# Reading an antibody interface through its mutations

The target is Cyclic-phosphate processing Receiver domain-containing protein.

Target sequence: MINVYLDDIRPCPRGFVAARSAEECLLLLTECEVDILSLDYELGFGQPNGLAVVHGLIAANKYPKRIFVHSSSMLGRANMVRDLRAANPAGVEVHDGPMPPSVLREAAEERRDA

Starting antibody Fv, numbered sequentially along each chain: VH: QVQLQESGPGLVKPSETLSLTCTVSGFSDSTIKYHWVRQAPGKGLEWLGVINILGRSYYNTPFTSRLTISVDTSKNQFSLKLSSVTAADTAVYYCARRDESAFAHWGQGTLVTVSS VL: EIVLTQSPDFQSVTPKEKVTITCRASQSIFVELHWYQQKPDQSPKLLIKHTSVLESGIPSRFSGSGSGTDFTLTINSLEAEDAATYYCQQGFKAPETFGQGTKLEIK

Modelled complex:
Amino acid sequence: MINVYLDDIRPCPRGFVAARSAEECLLLLTECEVDILSLDYELGFGQPNGLAVVHGLIAANKYPKRIFVHSSSMLGRANMVRDLRAANPAGVEVHDGPMPPSVLREAAEERRDA
Amino acid sequence: QVQLQESGPGLVKPSETLSLTCTVSGFSDSTIKYHWVRQAPGKGLEWLGVINILGRSYYNTPFTSRLTISVDTSKNQFSLKLSSVTAADTAVYYCARRDESAFAHWGQGTLVTVSS
Amino acid sequence: EIVLTQSPDFQSVTPKEKVTITCRASQSIFVELHWYQQKPDQSPKLLIKHTSVLESGIPSRFSGSGSGTDFTLTINSLEAEDAATYYCQQGFKAPETFGQGTKLEIK
């Protein structure tokens, strides 16, 4: 399993694979088994925003185990969380906010072991 | 309080380069993106392009060969250069900042006339 | 690129009446549609973001609805100061685009 961090600007945390666009993120979600997905809303460089990833997950009915939305955009984050929770995927955690330090440490320790 | 202000010459000769600067006052978040939008007299709004603080930009398709947007983070400024202008480039030019994917903050606009 | 088509282009309206302006997107933009008001010689002013969320300081007579490709701006009980040109805009995917505008005049 891998962990995916979608952000167009911020440094990727240790233990994560960076996605810099919605398209890149969706490709990783299709081709890999993903444990933790952390999503930004605002993206750039001719790509749709993070809501496209949320709707791509719903359409494919294939989800990571845990989803965090780390965007500072209040309405963007709220819309992403609302749509994921309305889809109500079984056994999937949906968190309205960034990863807490414990999750970041967990992901970093996985990378050290690999 | 976020404020944006356009500055630059109001008259440009055909075939020359239109050059404008937008000064942003107040707080700037590192995730902020800055846009140029124009409006020809009596016409609608036309999006020109966007730049991020890393200097990466995206231009509207008709302008890709003539438009350059740049940023100087030390001066809180971003700029627009449009080369080889014609009378069709006569417009009010606005700089704008997005807030939650919408343009919540606009400059007052500056009219640029392309005339001999 | 995503084309936004507004209707109508122009409407002459009586104060206190309900006004409806529509915006149709050439592909789904989910809820990523925003509305602006522009008065002569002024910068555009954000009214509504994400389809239905009023910007701070905007009167409650303005409302927005829709999703996907079909969106509506409604003015309940039009005021004289609402005479302006109205634009829809999408920021979902660059190049960002505006509708062609709807001009409202008071009878």
């Amino acid at each position: 399993m891998i962990n995916v961090y979608l952000d167009d600007i911020r440094p990727c945390p240790r233990g994560f694979v960076a996605a810099r666009s919605a398209e890149e993120c969706l490709l990783l979600l299709t081709e890999c088994e993903v444990d933790i997905l952390s999503l930004d809303y605002e993206l750039g460089f001719g790509q749709p925003n993070g809501l496209a990833v949320v709707h791509g997950l719903i359409a494919a009915n294939k989800y990571p185990k845990r989803i965090f939305v780390h965007s500072s955009s209040m309405l963007g984050r709220a819309n992403m969380v609302r749509d994921l929770r309305a889809a109500n995927p079984a056994g999937v955690e949906v968190h309205d906010g960034p990863m807490p330090p414990s999750v970041l440490r967990e992901a970093a320790e996985e990378r050290r072991d690999a | 309080q976020v404020q944006l202000q356009e500055s630059g010459p109001g008259l440009v000769k055909p075939s020359e380069t239109l050059s404008l600067t937008c000064t942003v006052s107040g707080f700037s978040d590192s995730t902020i993106k800055y846009h140029w939008v124009r409006q020809a007299p009596g016409k609608g709004l036309e999006w020109l392009g966007v730049i991020n603080i890393l200097g990466r930009s995206y231009y509207n398709t008709p302008f890709t060969s003539r438009l350059t947007i740049s940023v100087d983070t030390s001066k809180n400024q971003f700029s627009l250069k449009l080369s080889s202008v014609t009378a069709a480039d006569t417009a009010v030019y606005y700089c704008a900042r997005r807030d939650e994917s919408a343009f919540a903050h606009w400059g007052q606009g500056t009219l640029v006339t392309v005339s001999s | 690129e995503i084309v936004l088509t507004q209707s109508p282009d122009f409407q002459s309206v009586t104060p206190k009446e309900k006004v409806t302006i529509t915006c149709r997107a050439s592909q789904s933009i989910f809820v990523e549609l925003h509305w602006y008001q522009q008065k002569p010689d002024q910068s555009p002013k954000l009214l509504i973001k994400h389809t239905s969320v009023l910007e701070s300081g905007i009167p409650s007579r303005f409302s927005g609805s829709g999703s996907g490709t079909d969106f509506t701006l409604t003015i309940n009980s039009l005021e004289a100061e609402d005479a302006a040109t109205y634009y829809c805009q999408q920021g979902f995917k660059a190049p960002e685009t505006f509708g062609q505008g709807t001009k409202l005049e008071i009878k």

All structures and outcomes here are computed predictions, and no binding has been measured.

## Trial 1

Heavy Thr31 to Phe is paired with light Glu32 to Tyr. The threonine grazes target Ile9, Arg10 and Ser72; the glutamate hydrogen-bonds to target Tyr41 and Asn49. The variant ranks worse than the start and has no reliable pose. Losing the glutamate's bonds is a plausible cause, but neither mutation is isolated.

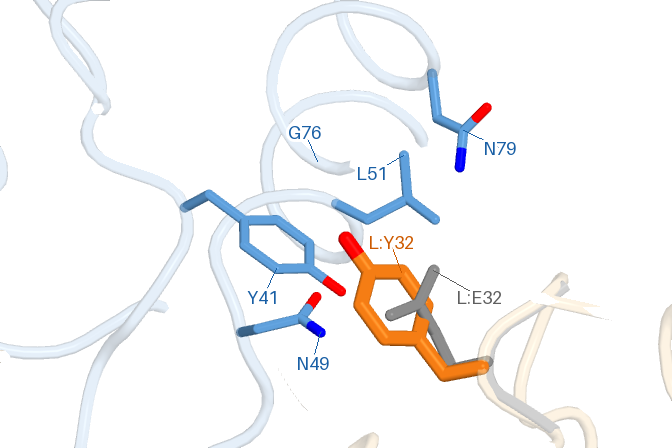
Light Glu32 to Tyr, overlaid on the earlier pose near target Tyr41 and Asn49, with the old side chain gray, the new orange and the target blue. The close-ups each come from a single predicted structure, whose polar contacts are dashed; the description keeps to bonds found in a majority of the models.

## Trial 2

Heavy Ser57 to Trp enlarges a CDR-H2 residue that brushes target Phe45. It ranks worse. The antibody cannot be placed confidently, perhaps because the indole lacks room.

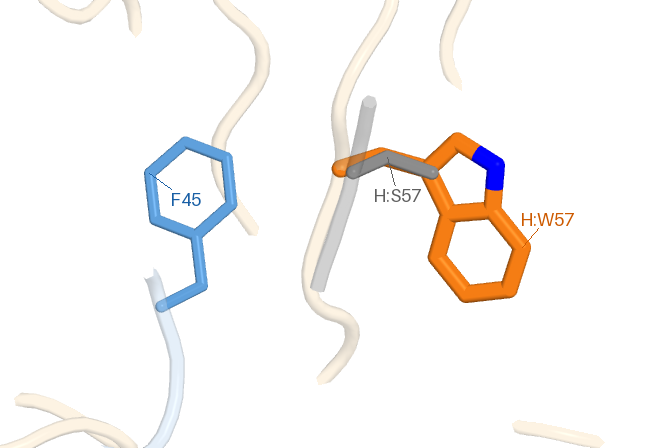
Heavy Ser57 to Trp beside target Phe45.

## Trial 3

Light Phe30 to Leu removes a CDR-L1 ring resting on target Leu51 and His55. The result ranks far worse, with an uncertain pose. Leucine is also hydrophobic, so this helical surface probably favors the ring's shape or reach.

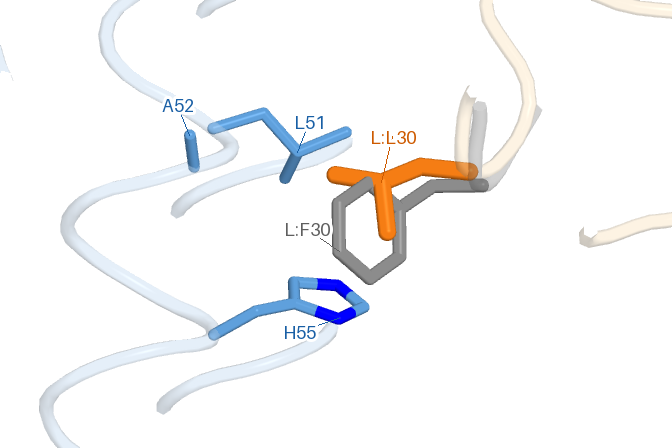
Light Phe30 to Leu near target Leu51, Ala52 and His55.

## Trial 4

Heavy Lys33 to Ser accompanies heavy Tyr58 to Thr. The lysine forms a salt bridge with target Asp8 and hydrogen-bonds to target Leu43's backbone; the tyrosine covers target Phe45 and Gly46. The pair ranks about the same and is not kept. Ser33 makes no stable contact, while Thr58 still meets Phe45. The antibody sits differently, which may offset the losses.

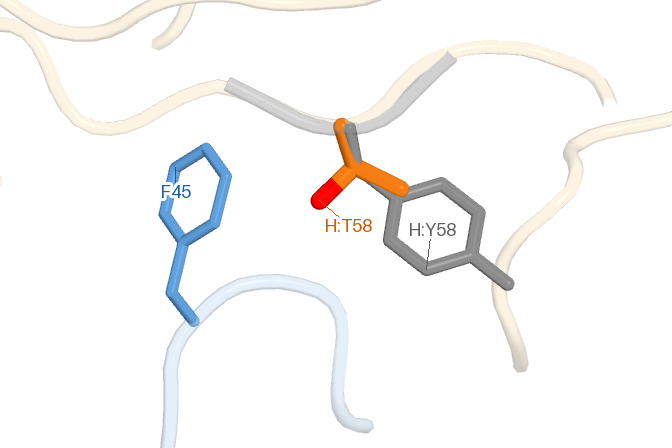
Heavy Tyr58 to Thr near target Phe45, with the old binder overlaid on the new pose.

## Trial 5

Light His50 to Trp expands a CDR-L2 ring lying against target Leu75. This ranks far worse. No dependable pose emerges, suggesting that the larger ring crowds the interface.

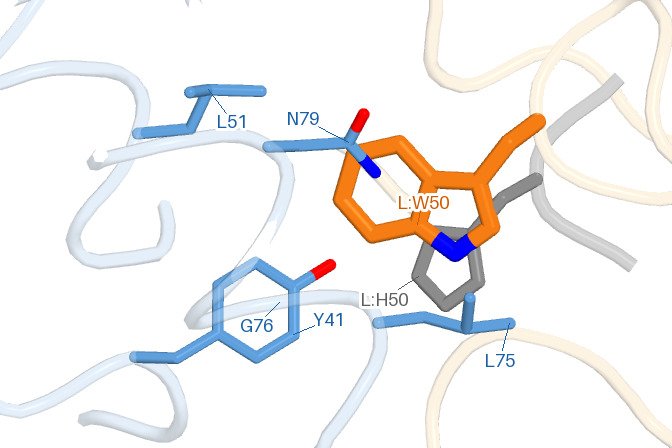
Light His50 to Trp among target Tyr41, Leu75 and Asn79.

## Trial 6

Light Ala94 to Ser adds a hydroxyl where CDR-L3 skims target Gly46. It ranks better and becomes the running best. Serine only brushes target Phe45, Gly46 and Gln47, but heavy Lys33 and Val50 now meet Phe45, and light Lys93 reaches Gly46. The benefit may be indirect, through closer seating of this target loop.

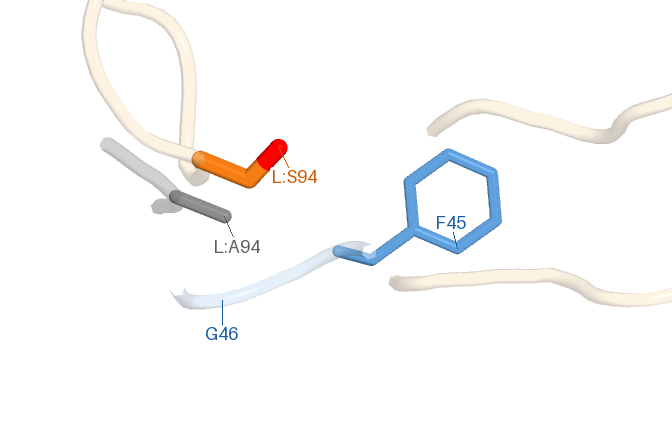
Light Ala94 to Ser beside target Phe45 and Gly46.

## Trial 7

Heavy Glu100 to Asp shortens a CDR-H3 acid that hydrogen-bonds to target Ser73 and the backbone of Met74 and Leu75. The variant ranks better and is carried forward. Aspartate gives up the Ser73 bond, keeps both backbone bonds and adds another to target Gly76. These residues begin a helix, where exposed amides welcome negative charge. The shorter, less flexible side chain probably holds its charge there more easily.

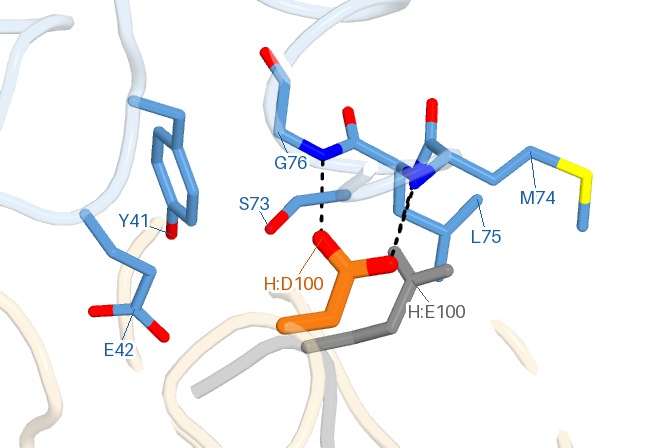
Heavy Glu100 to Asp near target Ser73, Met74, Leu75 and Gly76.

## Trial 8

Light Ser94 to Lys puts a long, positive side chain where serine grazes target Phe45 through Gln47. It ranks far worse. Lysine reaches target Gly44 and bonds to Leu43's backbone, but the neighboring contacts gained in trial 6 disappear. Its length may unseat the loop.

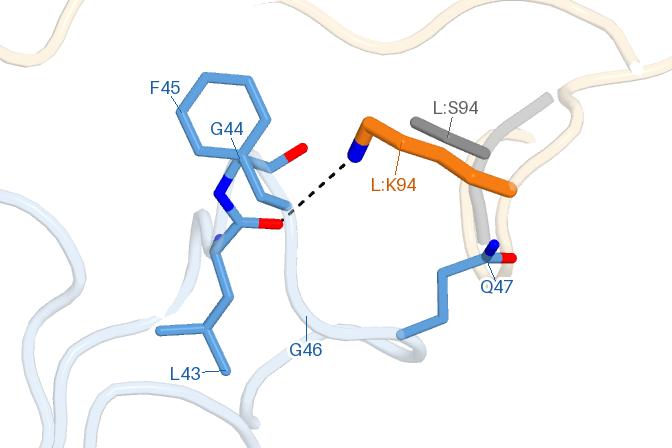
Light Ser94 to Lys along target Leu43 through Gln47.

## Trial 9

Heavy Arg98 to Asp reverses a charge paired with target Glu42, while light Phe30 to Tyr alters the ring on target Leu51 and His55. Together they rank far worse. Tyrosine keeps the ring contacts, but Asp98 faces a like charge. Heavy Lys33 also loses its salt bridge, and heavy Asp100 its bonds to target Leu75 and Gly76. Repulsion is a likely contributor, although the mutations are not separated.

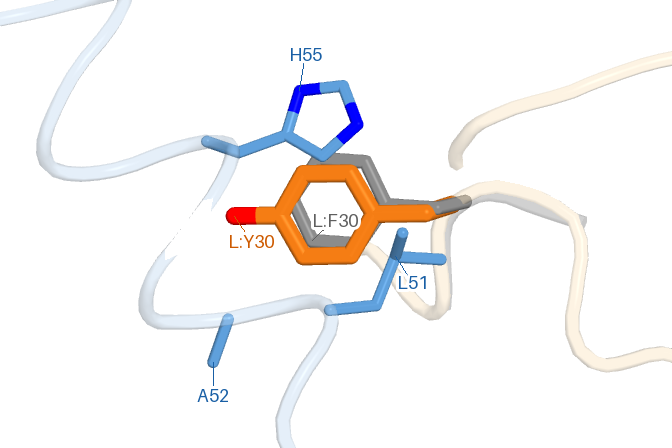
Light Phe30 to Tyr near target Leu51, Ala52 and His55.

## Trial 10

Heavy Tyr58 to Arg replaces the ring over target Phe45 and Gly46. The design ranks worse. Arginine retains only the Phe45 contact, yet so does threonine in trial 4 without a net penalty, so contacts alone do not explain this.

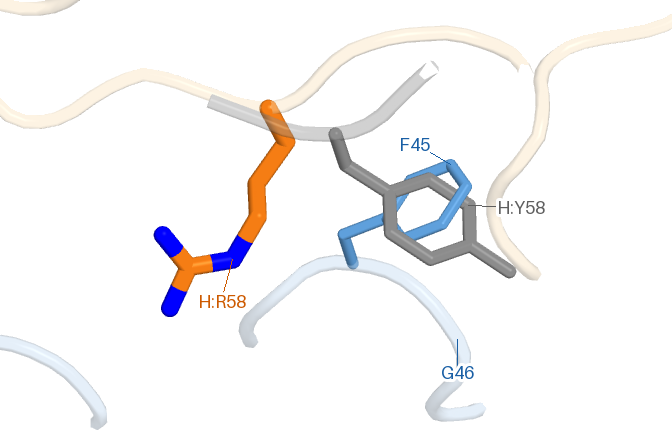
Heavy Tyr58 to Arg beside target Phe45 and Gly46.

## Trial 11

Heavy Leu54 to Met changes a CDR-H2 residue in faint contact with target Ile9. It ranks about level, and the running best stands. Methionine finds no lasting partner, suggesting that this position is peripheral.

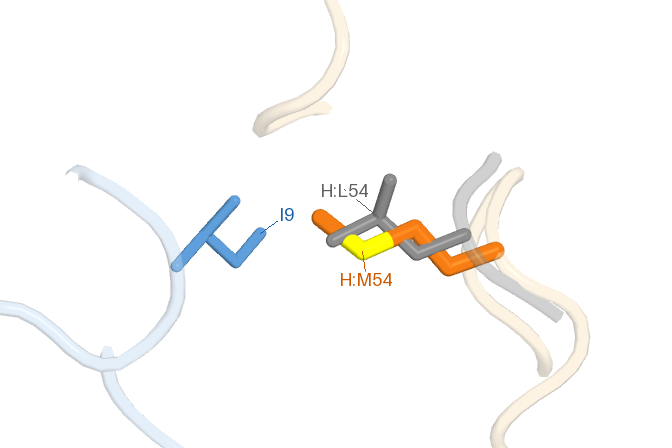
Heavy Leu54 to Met near target Ile9.

## Trial 12

Heavy Tyr58 to Gly comes with light Lys93 to Met. The tyrosine covers target Phe45 and Gly46; the lysine lies along target Gly46, Gln47 and Pro48. The pair ranks better, and both mutations join the running best.

Gly58 scarcely reaches Phe45, and Met93 rests on Pro48. Heavy Trp47 and light Ser94 now pack against Phe45 in place of heavy Lys33, while heavy Arg56 bonds to target Asp8's backbone. Light Phe92 stops packing against target Asn49. Removing the ring may let Phe45 settle differently, but either mutation could supply the gain.

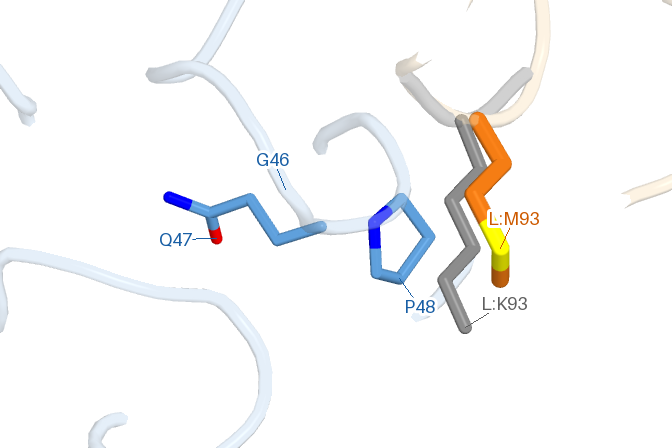
Light Lys93 to Met along target Gly46, Gln47 and Pro48.

## Trial 13

Light Ser94 to Ala removes the hydroxyl from a residue that now contacts target Phe45 and shares a backbone hydrogen bond with target Gln47. This ranks far worse. Alanine keeps the packing but loses the bond. Because that bond joins backbones, the hydroxyl probably helps indirectly, by shaping CDR-L3.

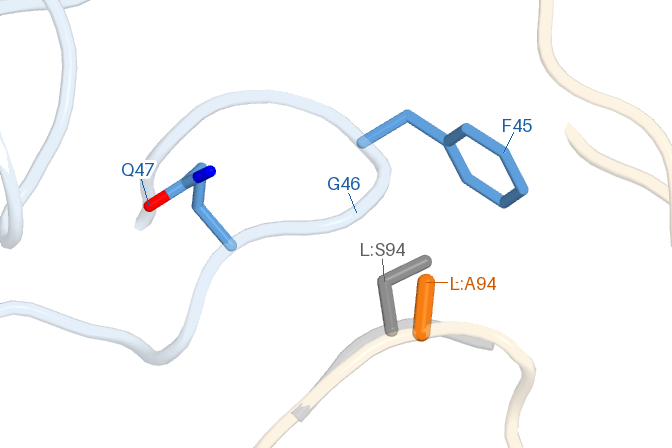
Light Ser94 to Ala near target Phe45, Gly46 and Gln47.

## Trial 14

Heavy Arg98 to Asp is combined with light Phe92 to Leu. The arginine pairs with target Glu42; the phenylalanine contacts target Pro48 and Ala52 and makes a backbone bond with Asn49. The variant ranks far worse. Leu92 loses Ala52, Asp98 has no stable partner, and heavy Lys33 and Ser101 lose polar contacts. As in trial 9, the charge reversal may disrupt a wider network, though leucine could share the blame.

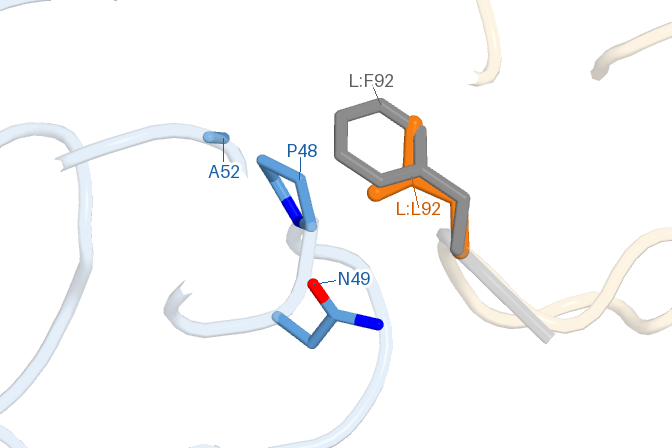
Light Phe92 to Leu beside target Pro48, Asn49 and Ala52.

## Trial 15

Heavy Gly58 to Ser and light Ser94 to Arg change two neighbors of target Phe45, the latter also bonded to target Gln47. They rank far worse. Both new residues contact Phe45, but heavy Trp47 no longer does, and the Gln47 bond is gone. Added bulk at either position may disturb the fit.

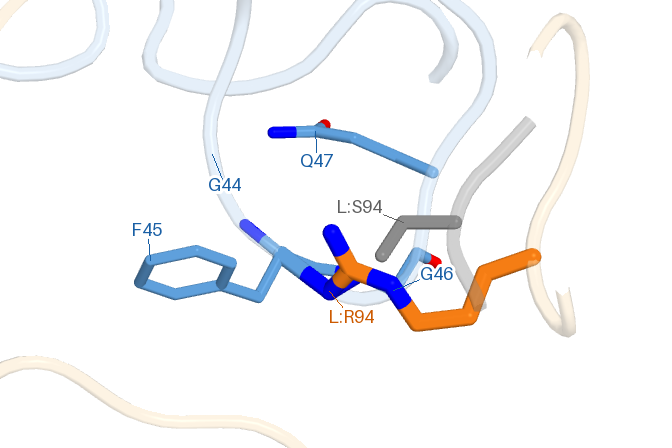
Light Ser94 to Arg along target Gly44 through Gln47.

## Trial 16

Light Phe92 to Tyr modifies the ring on target Pro48 and Ala52, and light Ser94 to Pro replaces the residue bonded to target Gln47. The combination ranks far worse. Tyrosine preserves the old contacts; proline meets target Phe45 without the Gln47 bond. Proline's missing amide hydrogen could explain this, although tyrosine is not tested alone.

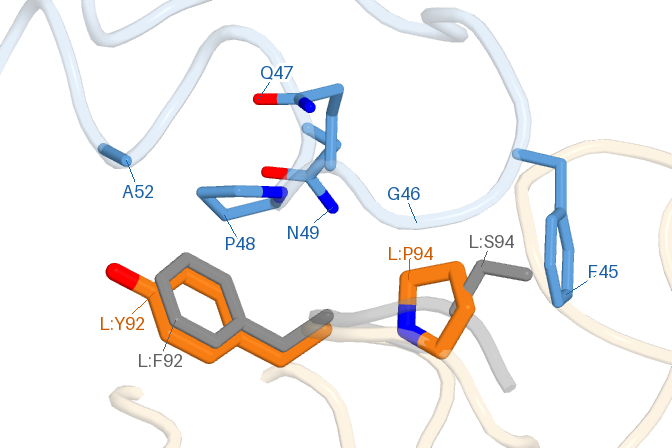
Light Phe92 to Tyr and Ser94 to Pro near target Phe45, Gln47, Pro48 and Ala52.

## Trial 17

Heavy Leu54 to Asn accompanies heavy Asp100 to Glu. The leucine grazes target Ile9, and the aspartate bonds to the target backbone from Met74 to Gly76. The result ranks far worse. Those contacts survive, and glutamate adds a bond to target Ser73, but light Gly91 and Ser94 lose their bonds to target Asn49 and Gln47. The longer acid may shift the antibody, consistent with trial 7, though asparagine may also contribute.

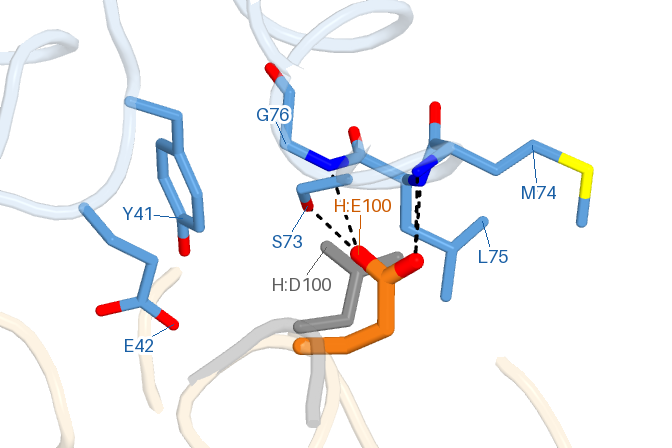
Heavy Asp100 to Glu near target Ser73 through Gly76.

## What the predictions favor

The overall best comes from trial 12: VH: QVQLQESGPGLVKPSETLSLTCTVSGFSDSTIKYHWVRQAPGKGLEWLGVINILGRSGYNTPFTSRLTISVDTSKNQFSLKLSSVTAADTAVYYCARRDDSAFAHWGQGTLVTVSS VL: EIVLTQSPDFQSVTPKEKVTITCRASQSIFVELHWYQQKPDQSPKLLIKHTSVLESGIPSRFSGSGSGTDFTLTINSLEAEDAATYYCQQGFMSPETFGQGTKLEIK

It carries heavy Tyr58 to Gly and Glu100 to Asp, with light Lys93 to Met and Ala94 to Ser. It ranks far better than the start, and its interface is confidently predicted.

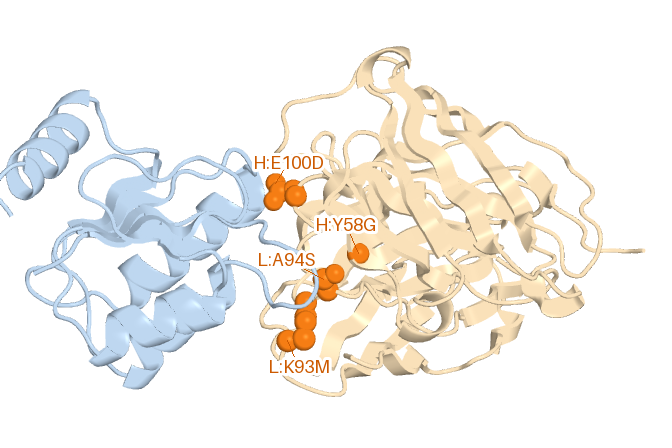
The whole final complex, with the target pale blue, the binder pale orange and side chains that differ from the start as orange spheres.

On the heavy chain, the predictions favor complementary charges: Arg98 against target Glu42, and the short acid Asp100 at the helix beginning with target Met74. Heavy Lys33 pairs with target Asp8, although one differently posed variant does without it. Heavy Trp47 meets target Phe45, and heavy Gly58 is favored in combination with light Met93.

On the light chain, the favored design sets aromatic Phe30 against target Leu51 and His55, and Phe92 against target Pro48 and Ala52. Light Glu32 offers hydrogen bonds to target Tyr41 and Asn49, a modest ring at light His50 suits target Leu75, and small, polar light Ser94 fits the target's Phae45 loop.

The predictions argue against tryptophan at light 50 or heavy 57, leucine at light 30, arginine at heavy 58, and every tested replacement of light Ser94. Paired mutations also warn against an acid at heavy 98.